Biochemist: What is the target, and where does the binder sit on it?

Structural biologist: It is an HPr-rel-A system PqqD family peptide chaperone from an unclassified Halalkaliarchaeum, possibly just one domain of the protein. The binder, an antibody Fv, covers an acidic helix and the neighboring strands and loops. All structures and binding effects here are computed, not measured.

Biochemist: The target sequence is: MTNLTPDSLVVANDSSLATTLDDEVVVYNEEEGSYQSLTGTGPEIWESIQEPTRVREIQRSVAETYDVEPERCEEDVLQFLRELGDTGLLETVDEYSK

The starting antibody is: VH: QVQLVESGGGLIQPGGSLRLSCAVSGFTVGNYYMTWVRQAPGKGLEWVSVITTRLILAYADSVVGRFTISRDNSKNTLYLQMNSLRAEDTAVYYCASTGDPDYSNLHFAYWGQGTLVTVSS VL: DIQMTQSPSTLSASVGDRVTITCRASQSISNYLAWYQQKPGKAPKLLIYDATSLQSGVPSRFSGSGSGTEFTLTISSLQPDDFATYYCQQTRSVASITFGQGTKVDIK

Predicted complex (target, then binder):
């Protein structure tokens, strides 16, 4: 995954099909031919990227929802988003294209 | 020194279950991407599953619903729970890890020596 | 799913030969490609990452080139230790890792 920053604009990969079970989101990536499981704060993050969203907005939303210290939350959310990119579920939006 | 050691392979009948372990030394298992790759006798390498540092779990289509990847940071060990085994699952199973968390380098620098799983009647 | 196709499947060569192995991806993978060497009964060993970067401890006679959809592993002067099977792997995503089918380099 490219180096994400709080200013990065991110969105879910358009080849993904997802379903939500209780505390888990299961995502099938059609292009990759793989199934992925998201737990913990992952389902909320996944929902927030169904539309193009700034990383900092995701960080704020998770911090507010889980009432956690912002600095720790910011790094954990950023790392989780990087990993979504590494597994093919997240893309950065090129602002020149929009 | 980095070392990955797989165990838990063996002979099992179709429909059976096995749990593979990969004991890790030289780094903390939770700080790197960990993967299982298998190789059927005389065949090439086939990816099975990956677990990321933030617990995104991913599976190849051929094993989803039957295999579960996990880790235990207190034991520094990666696991693969294999259920509903089939003859096609017969392979040497390797654990492997990324050597560098840089996202441009999603390659597997460290490999174990493998453990053989044979699924036969 | 990104298909990786290696050619040739098998080759015979003599010590000292220049050996070239090709890997083609079904769609562009930029420079996200790794090469591995595997000997019978052993685990794969990483040789090249990011298409062209030599892994630490790998002899300089190994080199990689290419980007996009076509990649090449070259052994400039084959040594006895180089008779093995070689695999390419796309590294664009860790959730759908695909390997080439392998290229076996045999002694002529």
């Amino acid at each position: 995954m490219t180096n994400l920053t709080p200013d990065s604009l991110v969105v879910a990969n358009d080849s993904s099909l997802a379903t939500t079970l209780d505390d888990e989101v299961v995502v099938y990536n059609e292009e990759e031919g793989s199934y992925q499981s998201l737990t913990g704060t992952g389902p909320e993050i996944w929902e927030s990227i169904q539309e193009p969203t700034r990383v900092r907005e995701i960080q704020r939303s998770v911090a507010e929802t889980y009432d956690v210290e912002p600095e720790r939350c910011e790094e954990d959310v950023l790392q989780f988003l990087r990993e979504l990119g590494d597994t093919g579920l997240l893309e950065t939006v090129d602002e020149y294209s929009k | 020194q980095v070392q990955l050691v797989e165990s838990g392979g063996g002979l099992i009948q179709p429909g059976g279950s096995l749990r593979l372990s990969c004991a890790v030394s030289g780094f903390t298992v939770g700080n790197y991407y960990m993967t299982w790759v298998r190789q059927a006798p005389g065949k090439g390498l086939e990816w099975v599953s990956v677990i990321t540092t933030r617990l995104i779990l991913a599976y190849a289509d051929s094993v989803v619903g039957r295999f579960t990847i996990s880790r235990d940071n207190s034991k520094n060990t990666l696991y693969l729970q294999m259920n509903s085994l089939r003859a096609e699952d017969t392979a040497v199973y390797y654990c492997a890890s990324t050597g560098d968390p840089d996202y441009s380098n999603l390659h597997f620098a460290y490999w174990g020596q493998g453990t053989l799983v044979t699924v036969s009647s | 799913d990104i298909q990786m196709t290696q050619s040739p499947s098998t080759l015979s060569a003599s010590v000292g030969d220049r050996v070239t192995i090709t890997c083609r991806a079904s769609q562009s993978i930029s420079n996200y490609l790794a090469w591995y060497q595997q000997k019978p009964g052993k685990a794969p060993k990483l040789l090249i990452y990011d298409a062209t970067s030599l892994q630490s401890g790998v002899p300089s006679r190994f080199s990689g080139s290419g980007s996009g959809t076509e990649f090449t592993l070259t052994i400039s002067s084959l040594q006895p230790d180089d008779f093995a099977t070689y695999y390419c792997q796309q590294t664009r995503s860790v959730a759908s890792i695909t390997f080439g089918q392998g290229t076996k380099v045999d002694i002529k």

Numbering runs sequentially along each chain, with no antibody scheme. What happens with light-chain Val94Ala, in CDR-L3?

Structural biologist: It ranks about the same, so the starting design remains the incumbent, our best so far. Position 94 hydrogen-bonds to target Asp86 backbone to backbone, which alanine does just as valine did. Heavy-chain Leu106 loses contact with Asp86, at no evident cost.

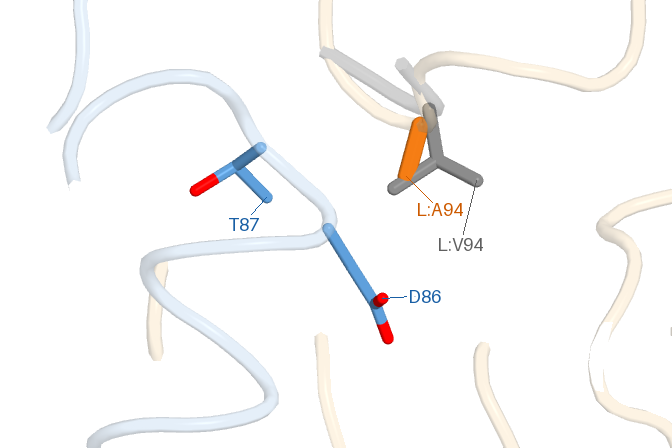
Light-chain Val94Ala beside target Asp86 and Thr87, with the old side chain gray, the new one orange and the target's residues blue. These views use one predicted model apiece and draw its polar contacts as dashes; some don't hold up in repeat predictions, and the text doesn't count them.

Biochemist: What about heavy-chain Thr98His, in CDR-H3, with light-chain Ser96Gly, in CDR-L3?

Structural biologist: The pair is predicted to bind better and becomes the incumbent. Neither threonine nor histidine at 98 steadily touches the target. Ser96 rested against target Glu32, whereas glycine only grazes Glu32 and Ser34. Light-chain Val94 gains contact with target Thr87, while light-chain Ser93 and Ala95 lose hydrogen bonds to Glu32 and Ser34, respectively. Glycine may let the loop settle differently, but neither mutation can be credited alone.

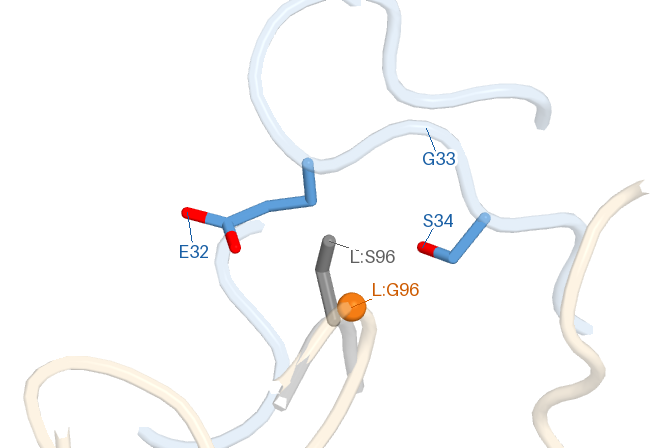
Light-chain Ser96Gly near target Glu32, Gly33 and Ser34.

Biochemist: And heavy-chain Ile56Ser, in CDR-H2, with light-chain Ser93Tyr, in CDR-L3?

Structural biologist: Predicted affinity falls sharply, and both are dropped. Ile56 nestled among target Leu38, Phe80, Glu83 and Leu84, a largely hydrophobic patch, and Ser93 hydrogen-bonded to the backbone of target Asp86. The variant cannot be placed reliably, so its contacts are unknown. Serine could leave the patch unfilled, tyrosine could crowd its neighbors, or both.

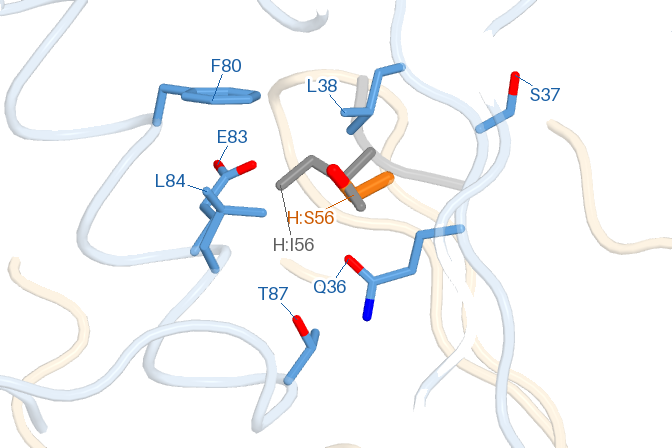
Heavy-chain Ile56Ser with target residues including Leu38, Phe80, Glu83 and Leu84.

Biochemist: How does light-chain Val94Ala fare alongside light-chain Gly96Ala?

Structural biologist: The ranking hardly moves, and the incumbent stays. Ala94 keeps the backbone bond to target Asp86 but gives up valine's packing against Asp86 and Thr87. Ala96 leans on target Glu32, which glycine only brushed. Either these contacts matter little or the changes offset each other.

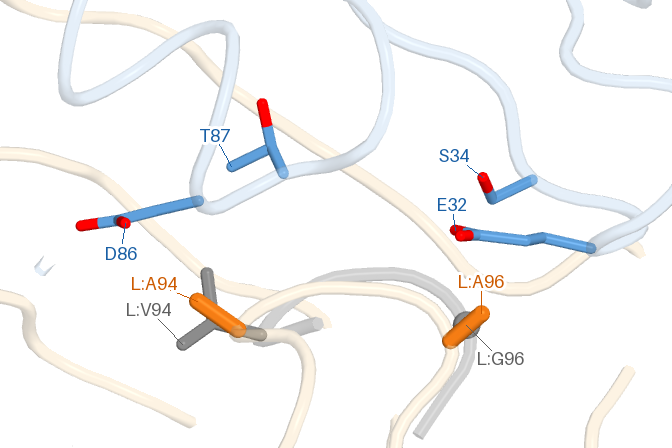
Light-chain Val94Ala and Gly96Ala with target Glu32, Ser34, Asp86 and Thr87.

Biochemist: What does heavy-chain Ala58Met do, in CDR-H2?

Structural biologist: It is predicted to bind far worse and is discarded. Alanine sat against target Gln36, and methionine also reaches Thr87. Heavy-chain Leu57 gains packing with target Ser37, but light-chain Val94 loses its backbone bond and packing with Asp86. The longer side chain probably wedges that part of the interface open.

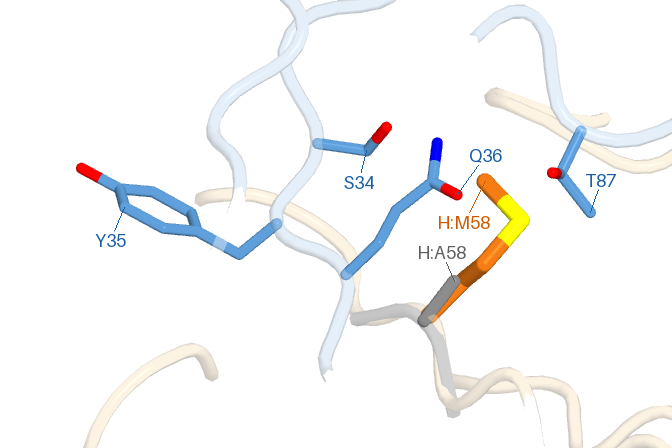
Heavy-chain Ala58Met among target Ser34, Tyr35, Gln36 and Thr87.

Biochemist: And heavy-chain Ala58Leu?

Structural biologist: This too ranks far worse, so alanine stays. No dependable model of the complex emerges. With a flexible and a branched side chain both faring badly, I infer that there is little room beside target Gln36.

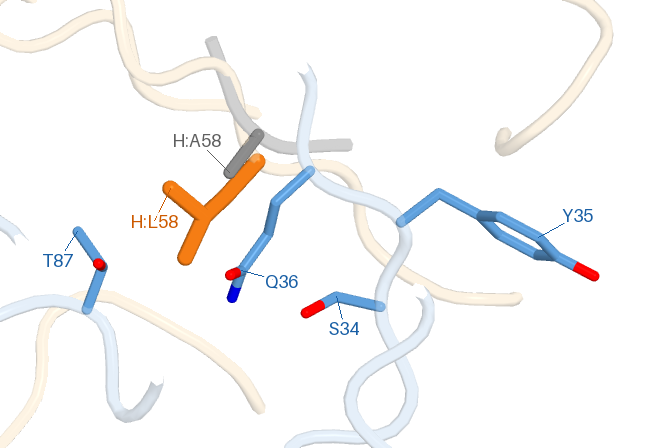
Heavy-chain Ala58Leu among target Ser34, Tyr35, Gln36 and Thr87.

Biochemist: What about light-chain Ser93Gln?

Structural biologist: Predicted affinity falls, and serine is kept. Glutamine lies against target Gly88 but lacks serine's hydrogen bond to the Asp86 backbone. Both are polar, so length may be the issue: a short hydroxyl side chain can reach a nearby backbone that a longer amide overshoots.

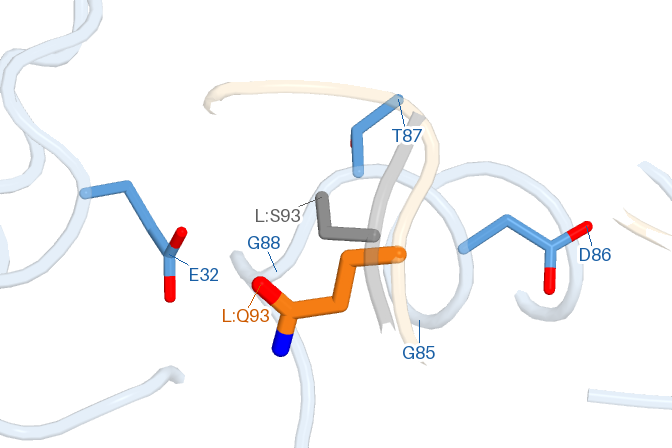
Light-chain Ser93Gln near target Glu32, Asp86, Thr87 and Gly88.

Biochemist: How about heavy-chain Thr52Ser, in CDR-H2?

Structural biologist: It ranks worse and is not adopted. Serine hydrogen-bonds to target Glu83 and rests against it, as threonine did. Elsewhere, light-chain Ser93 gains contact with target Glu32, and heavy-chain Leu106 slips off Asp86. The contacts give no clear explanation, though threonine's extra methyl may help hold the hydroxyl in position.

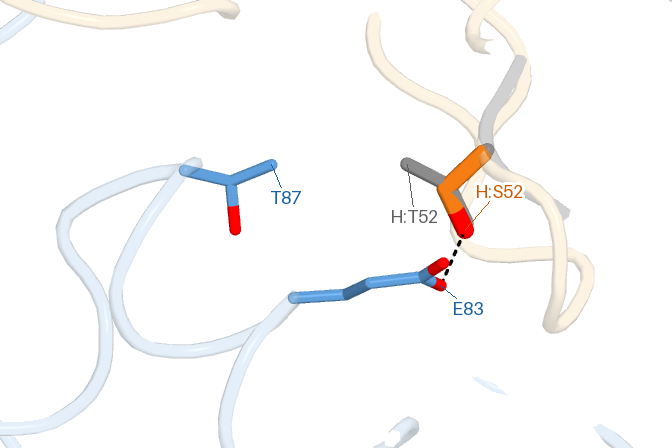
Heavy-chain Thr52Ser with target Glu83 and Thr87.

Biochemist: What comes of heavy-chain Leu106Lys, in CDR-H3?

Structural biologist: Predicted affinity rises, making this the incumbent. Leucine simply lay against target Asp86. Lysine keeps that contact and adds a salt bridge, and a positive charge plausibly suits this acidic surface better than bare hydrocarbon.

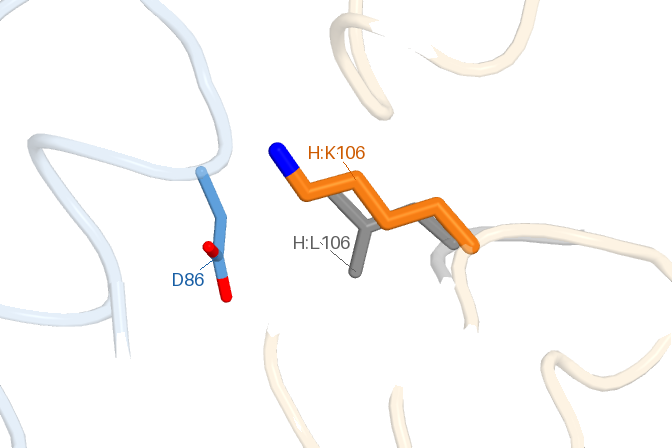
Heavy-chain Leu106Lys beside target Asp86.

Biochemist: And heavy-chain Tyr103Leu, in CDR-H3, with light-chain Gly96Ala?

Structural biologist: Together they rank level with the incumbent, which stays. Position 103 has no lasting target contact either way, and alanine, like glycine, only skims target Glu32 and Ser34. Heavy-chain Asn105 gains a hydrogen bond to target Asp86, and light-chain Ala95 meets Gln36, while heavy-chain Trp47 leaves Ser34. Light-chain Ser93 switches from the backbone of Asp86 to that of Thr87. These shifts appear to balance out.

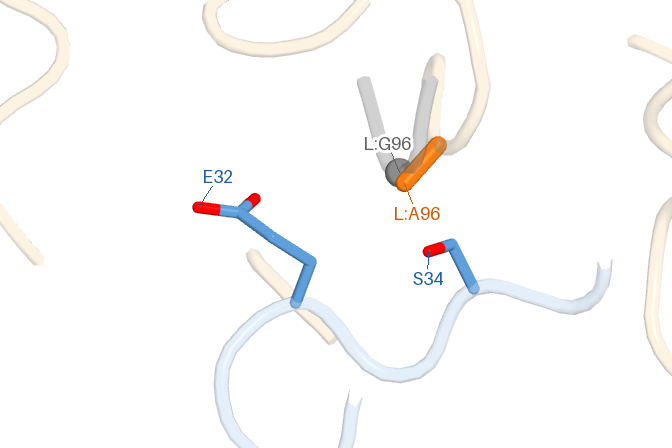
Light-chain Gly96Ala near target Glu32 and Ser34.

Biochemist: What does heavy-chain Tyr103Phe give?

Structural biologist: Predicted binding is essentially unchanged, so tyrosine remains. It had no steady partner in the incumbent, and phenylalanine only just reaches target Thr2. The hydroxyl seems dispensable at this edge of the interface.

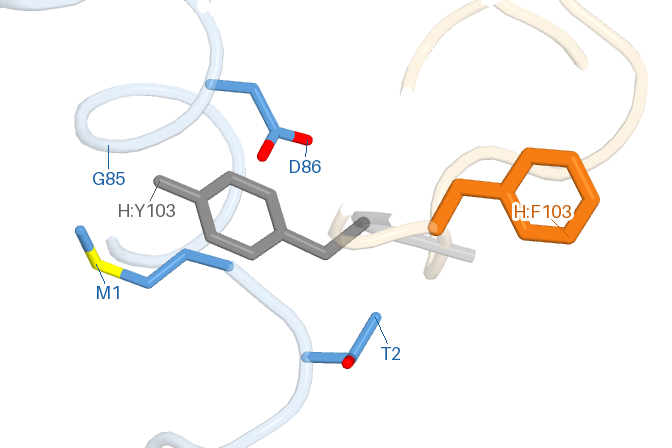
Heavy-chain Tyr103Phe near target Met1, Thr2, Gly85 and Asp86.

Biochemist: What about heavy-chain Arg54Tyr, in CDR-H2?

Structural biologist: It is predicted to bind better and takes over as incumbent. Arginine formed a salt bridge with target Asp76 and lay along Gln79, Phe80 and Glu83. Tyrosine hydrogen-bonds to Asp76, lies against Asp76, Gln79 and Glu83, and keeps the backbone bond to Glu83. Further off, heavy-chain Asn105 bonds to target Asp86, light-chain Arg92 forms a salt bridge with Glu31, and light-chain Ser93 bonds to the Thr87 backbone. An uncharged side chain may settle against this helix more easily, since it pays less to shed water.

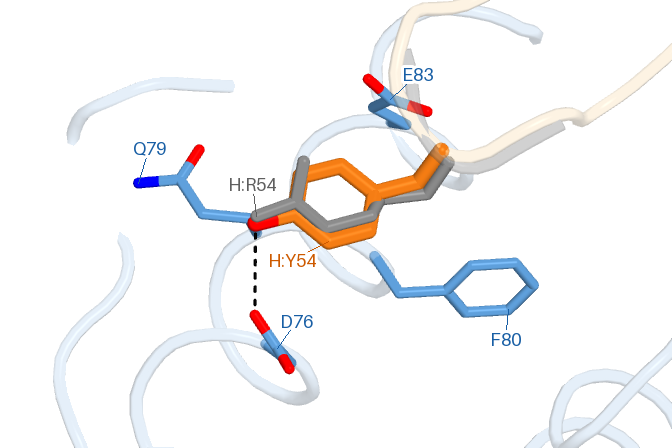
Heavy-chain Arg54Tyr with target Asp76, Gln79, Phe80 and Glu83.

Biochemist: And heavy-chain Thr53Asp, next door?

Structural biologist: Predicted affinity drops steeply, so threonine is retained. It hydrogen-bonded to target Glu83 through both backbone and side chain. Aspartate keeps only the backbone bond and puts a negative charge beside the glutamate, where repulsion is the likely problem. The bonds from heavy-chain Asn105 to Asp86 and light-chain Ser93 to Thr87 also go, and a salt bridge from heavy-chain Lys106 to Asp86 does not compensate.

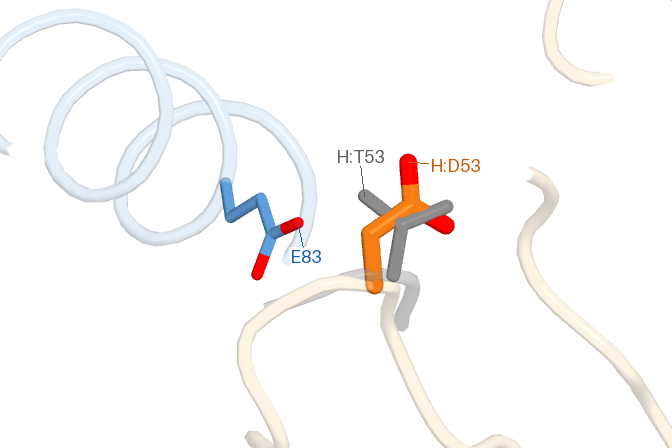
Heavy-chain Thr53Asp beside target Glu83.

Biochemist: How does heavy-chain Ile56Thr do?

Structural biologist: It ranks far worse, and isoleucine stays. Where isoleucine fitted against target Leu38, Phe80, Glu83 and Leu84, threonine makes only glancing contacts. Both branch at the beta carbon, so the patch apparently needs hydrophobic bulk as well as shape. That fits the earlier Ile56Ser result, though it does not clear its partner, light-chain Ser93Tyr.

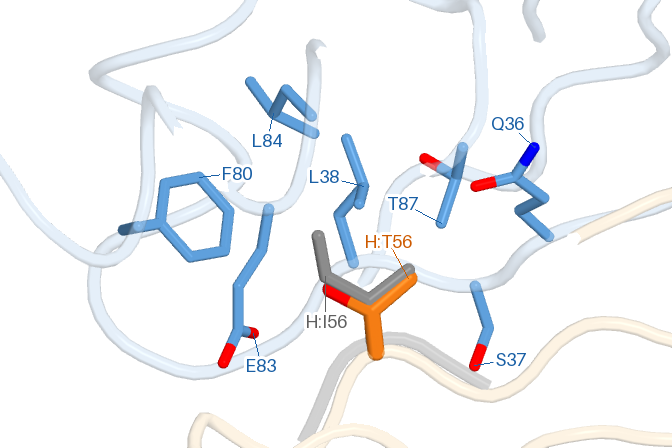
Heavy-chain Ile56Thr with target residues including Leu38, Phe80, Glu83 and Leu84.

Biochemist: What about heavy-chain Ala58Gly with light-chain Ser93Arg?

Structural biologist: The combination is predicted to bind worse and is set aside. Glycine only brushes target Tyr35 and Gln36, losing alanine's firmer contact with Gln36. Arginine lies against target Glu32 and Gly88 without serine's hydrogen bonds to Glu32 and the backbones of Asp86 and Thr87. At Asp86, a heavy-chain Lys106 salt bridge replaces the Asn105 bond. The loss at 93 recalls glutamine, but either mutation could be responsible.

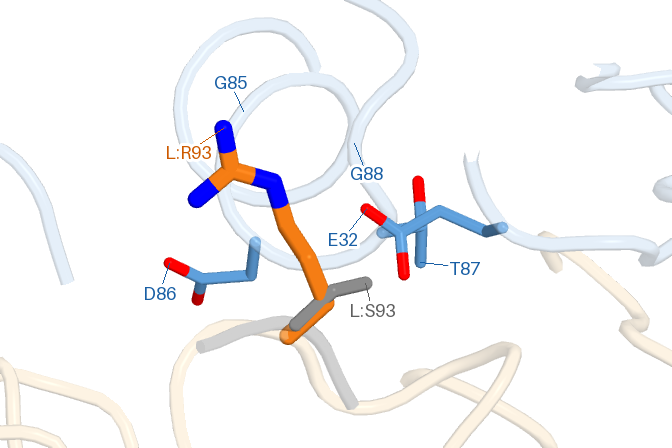
Light-chain Ser93Arg near target Glu32, Asp86, Thr87 and Gly88.

Biochemist: And light-chain Tyr32Asn, in CDR-L1?

Structural biologist: There is no real change in rank, and the incumbent holds. Neither residue steadily contacts the target, which probably explains the tolerance. Light-chain Ser93 loses its bond to the target Thr87 backbone without apparent penalty.

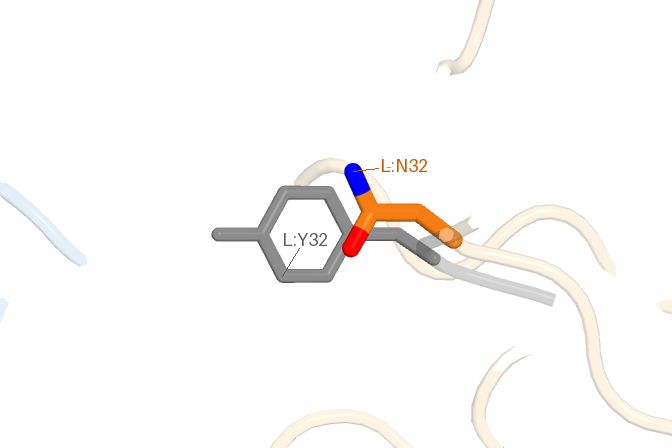
Light-chain Tyr32Asn, with no target residue close enough to be drawn.

Biochemist: What happens with heavy-chain Tyr54Met?

Structural biologist: Predicted affinity is about the same, so tyrosine stays. Methionine lacks the hydrogen bond to target Asp76, but it stretches along Asp76, Gln79, Phe80 and Glu83 and keeps the backbone bond to Glu83. Covering this stretch of helix seems to matter more than a polar bond to Asp76.

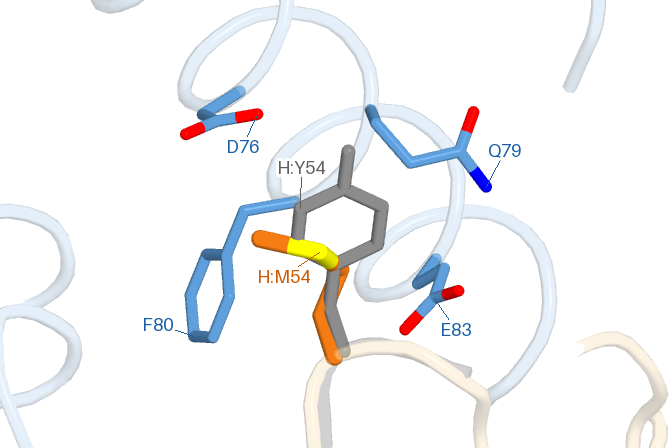
Heavy-chain Tyr54Met with target Asp76, Gln79, Phe80 and Glu83.

Biochemist: Which design is best overall?

Structural biologist: The one carrying heavy-chain Arg54Tyr, Thr98His and Leu106Lys with light-chain Ser96Gly. It ranks far better than the start, and its interface is confidently predicted. Its sequence is: VH: QVQLVESGGGLIQPGGSLRLSCAVSGFTVGNYYMTWVRQAPGKGLEWVSVITTYLILAYADSVVGRFTISRDNSKNTLYLQMNSLRAEDTAVYYCASHGDPDYSNKHFAYWGQGTLVTVSS VL: DIQMTQSPSTLSASVGDRVTITCRASQSISNYLAWYQQKPGKAPKLLIYDATSLQSGVPSRFSGSGSGTEFTLTISSLQPDDFATYYCQQTRSVAGITFGQGTKVDIK

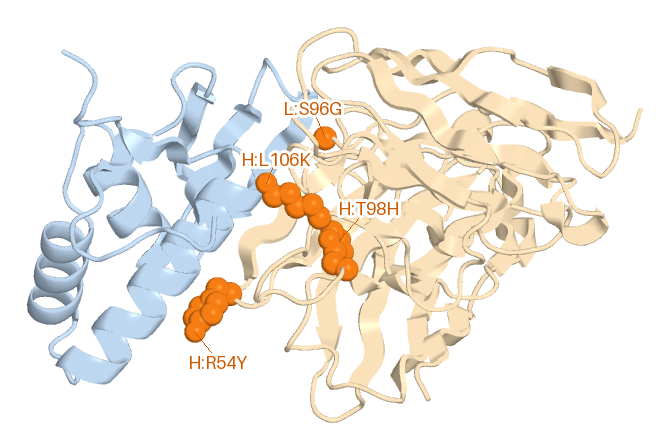
The whole final complex, with the target pale blue, the binder pale orange and side chains that differ from the start as orange spheres.

Biochemist: So what does this target want from a binder?

Structural biologist: The predictions favor a closely fitted CDR-H2. Heavy-chain 52 and 53 do best as threonines hydrogen-bonding to target Glu83, and 54 as a sizeable uncharged residue, tyrosine or methionine, along the helix. Heavy-chain 56 needs isoleucine's hydrophobic bulk against target Leu38, Phe80 and Leu84, and 58 does best as a small alanine beside Gln36. Heavy-chain Leu57 and Tyr59, never varied, pair through their backbones with target Ser37 and Tyr35.

Target Asp86 is another anchor, engaging heavy-chain Tyr33 and Asn105, the short hydroxyl of light-chain Ser93 and the backbone of light-chain 94. Lysine is favored over leucine at heavy-chain 106, although its salt bridge comes and goes and is not a steady feature of the final model. Heavy-chain His98 and light-chain Gly96 are supported only as a pair, while heavy-chain 103 and light-chain 32 and 94 tolerate the replacements tried.

The predictions argue against a negative charge beside target Glu83, a small polar residue at heavy-chain 56, bulk at heavy-chain 58, trimming heavy-chain Thr52 to serine and, probably, any long side chain at light-chain 93.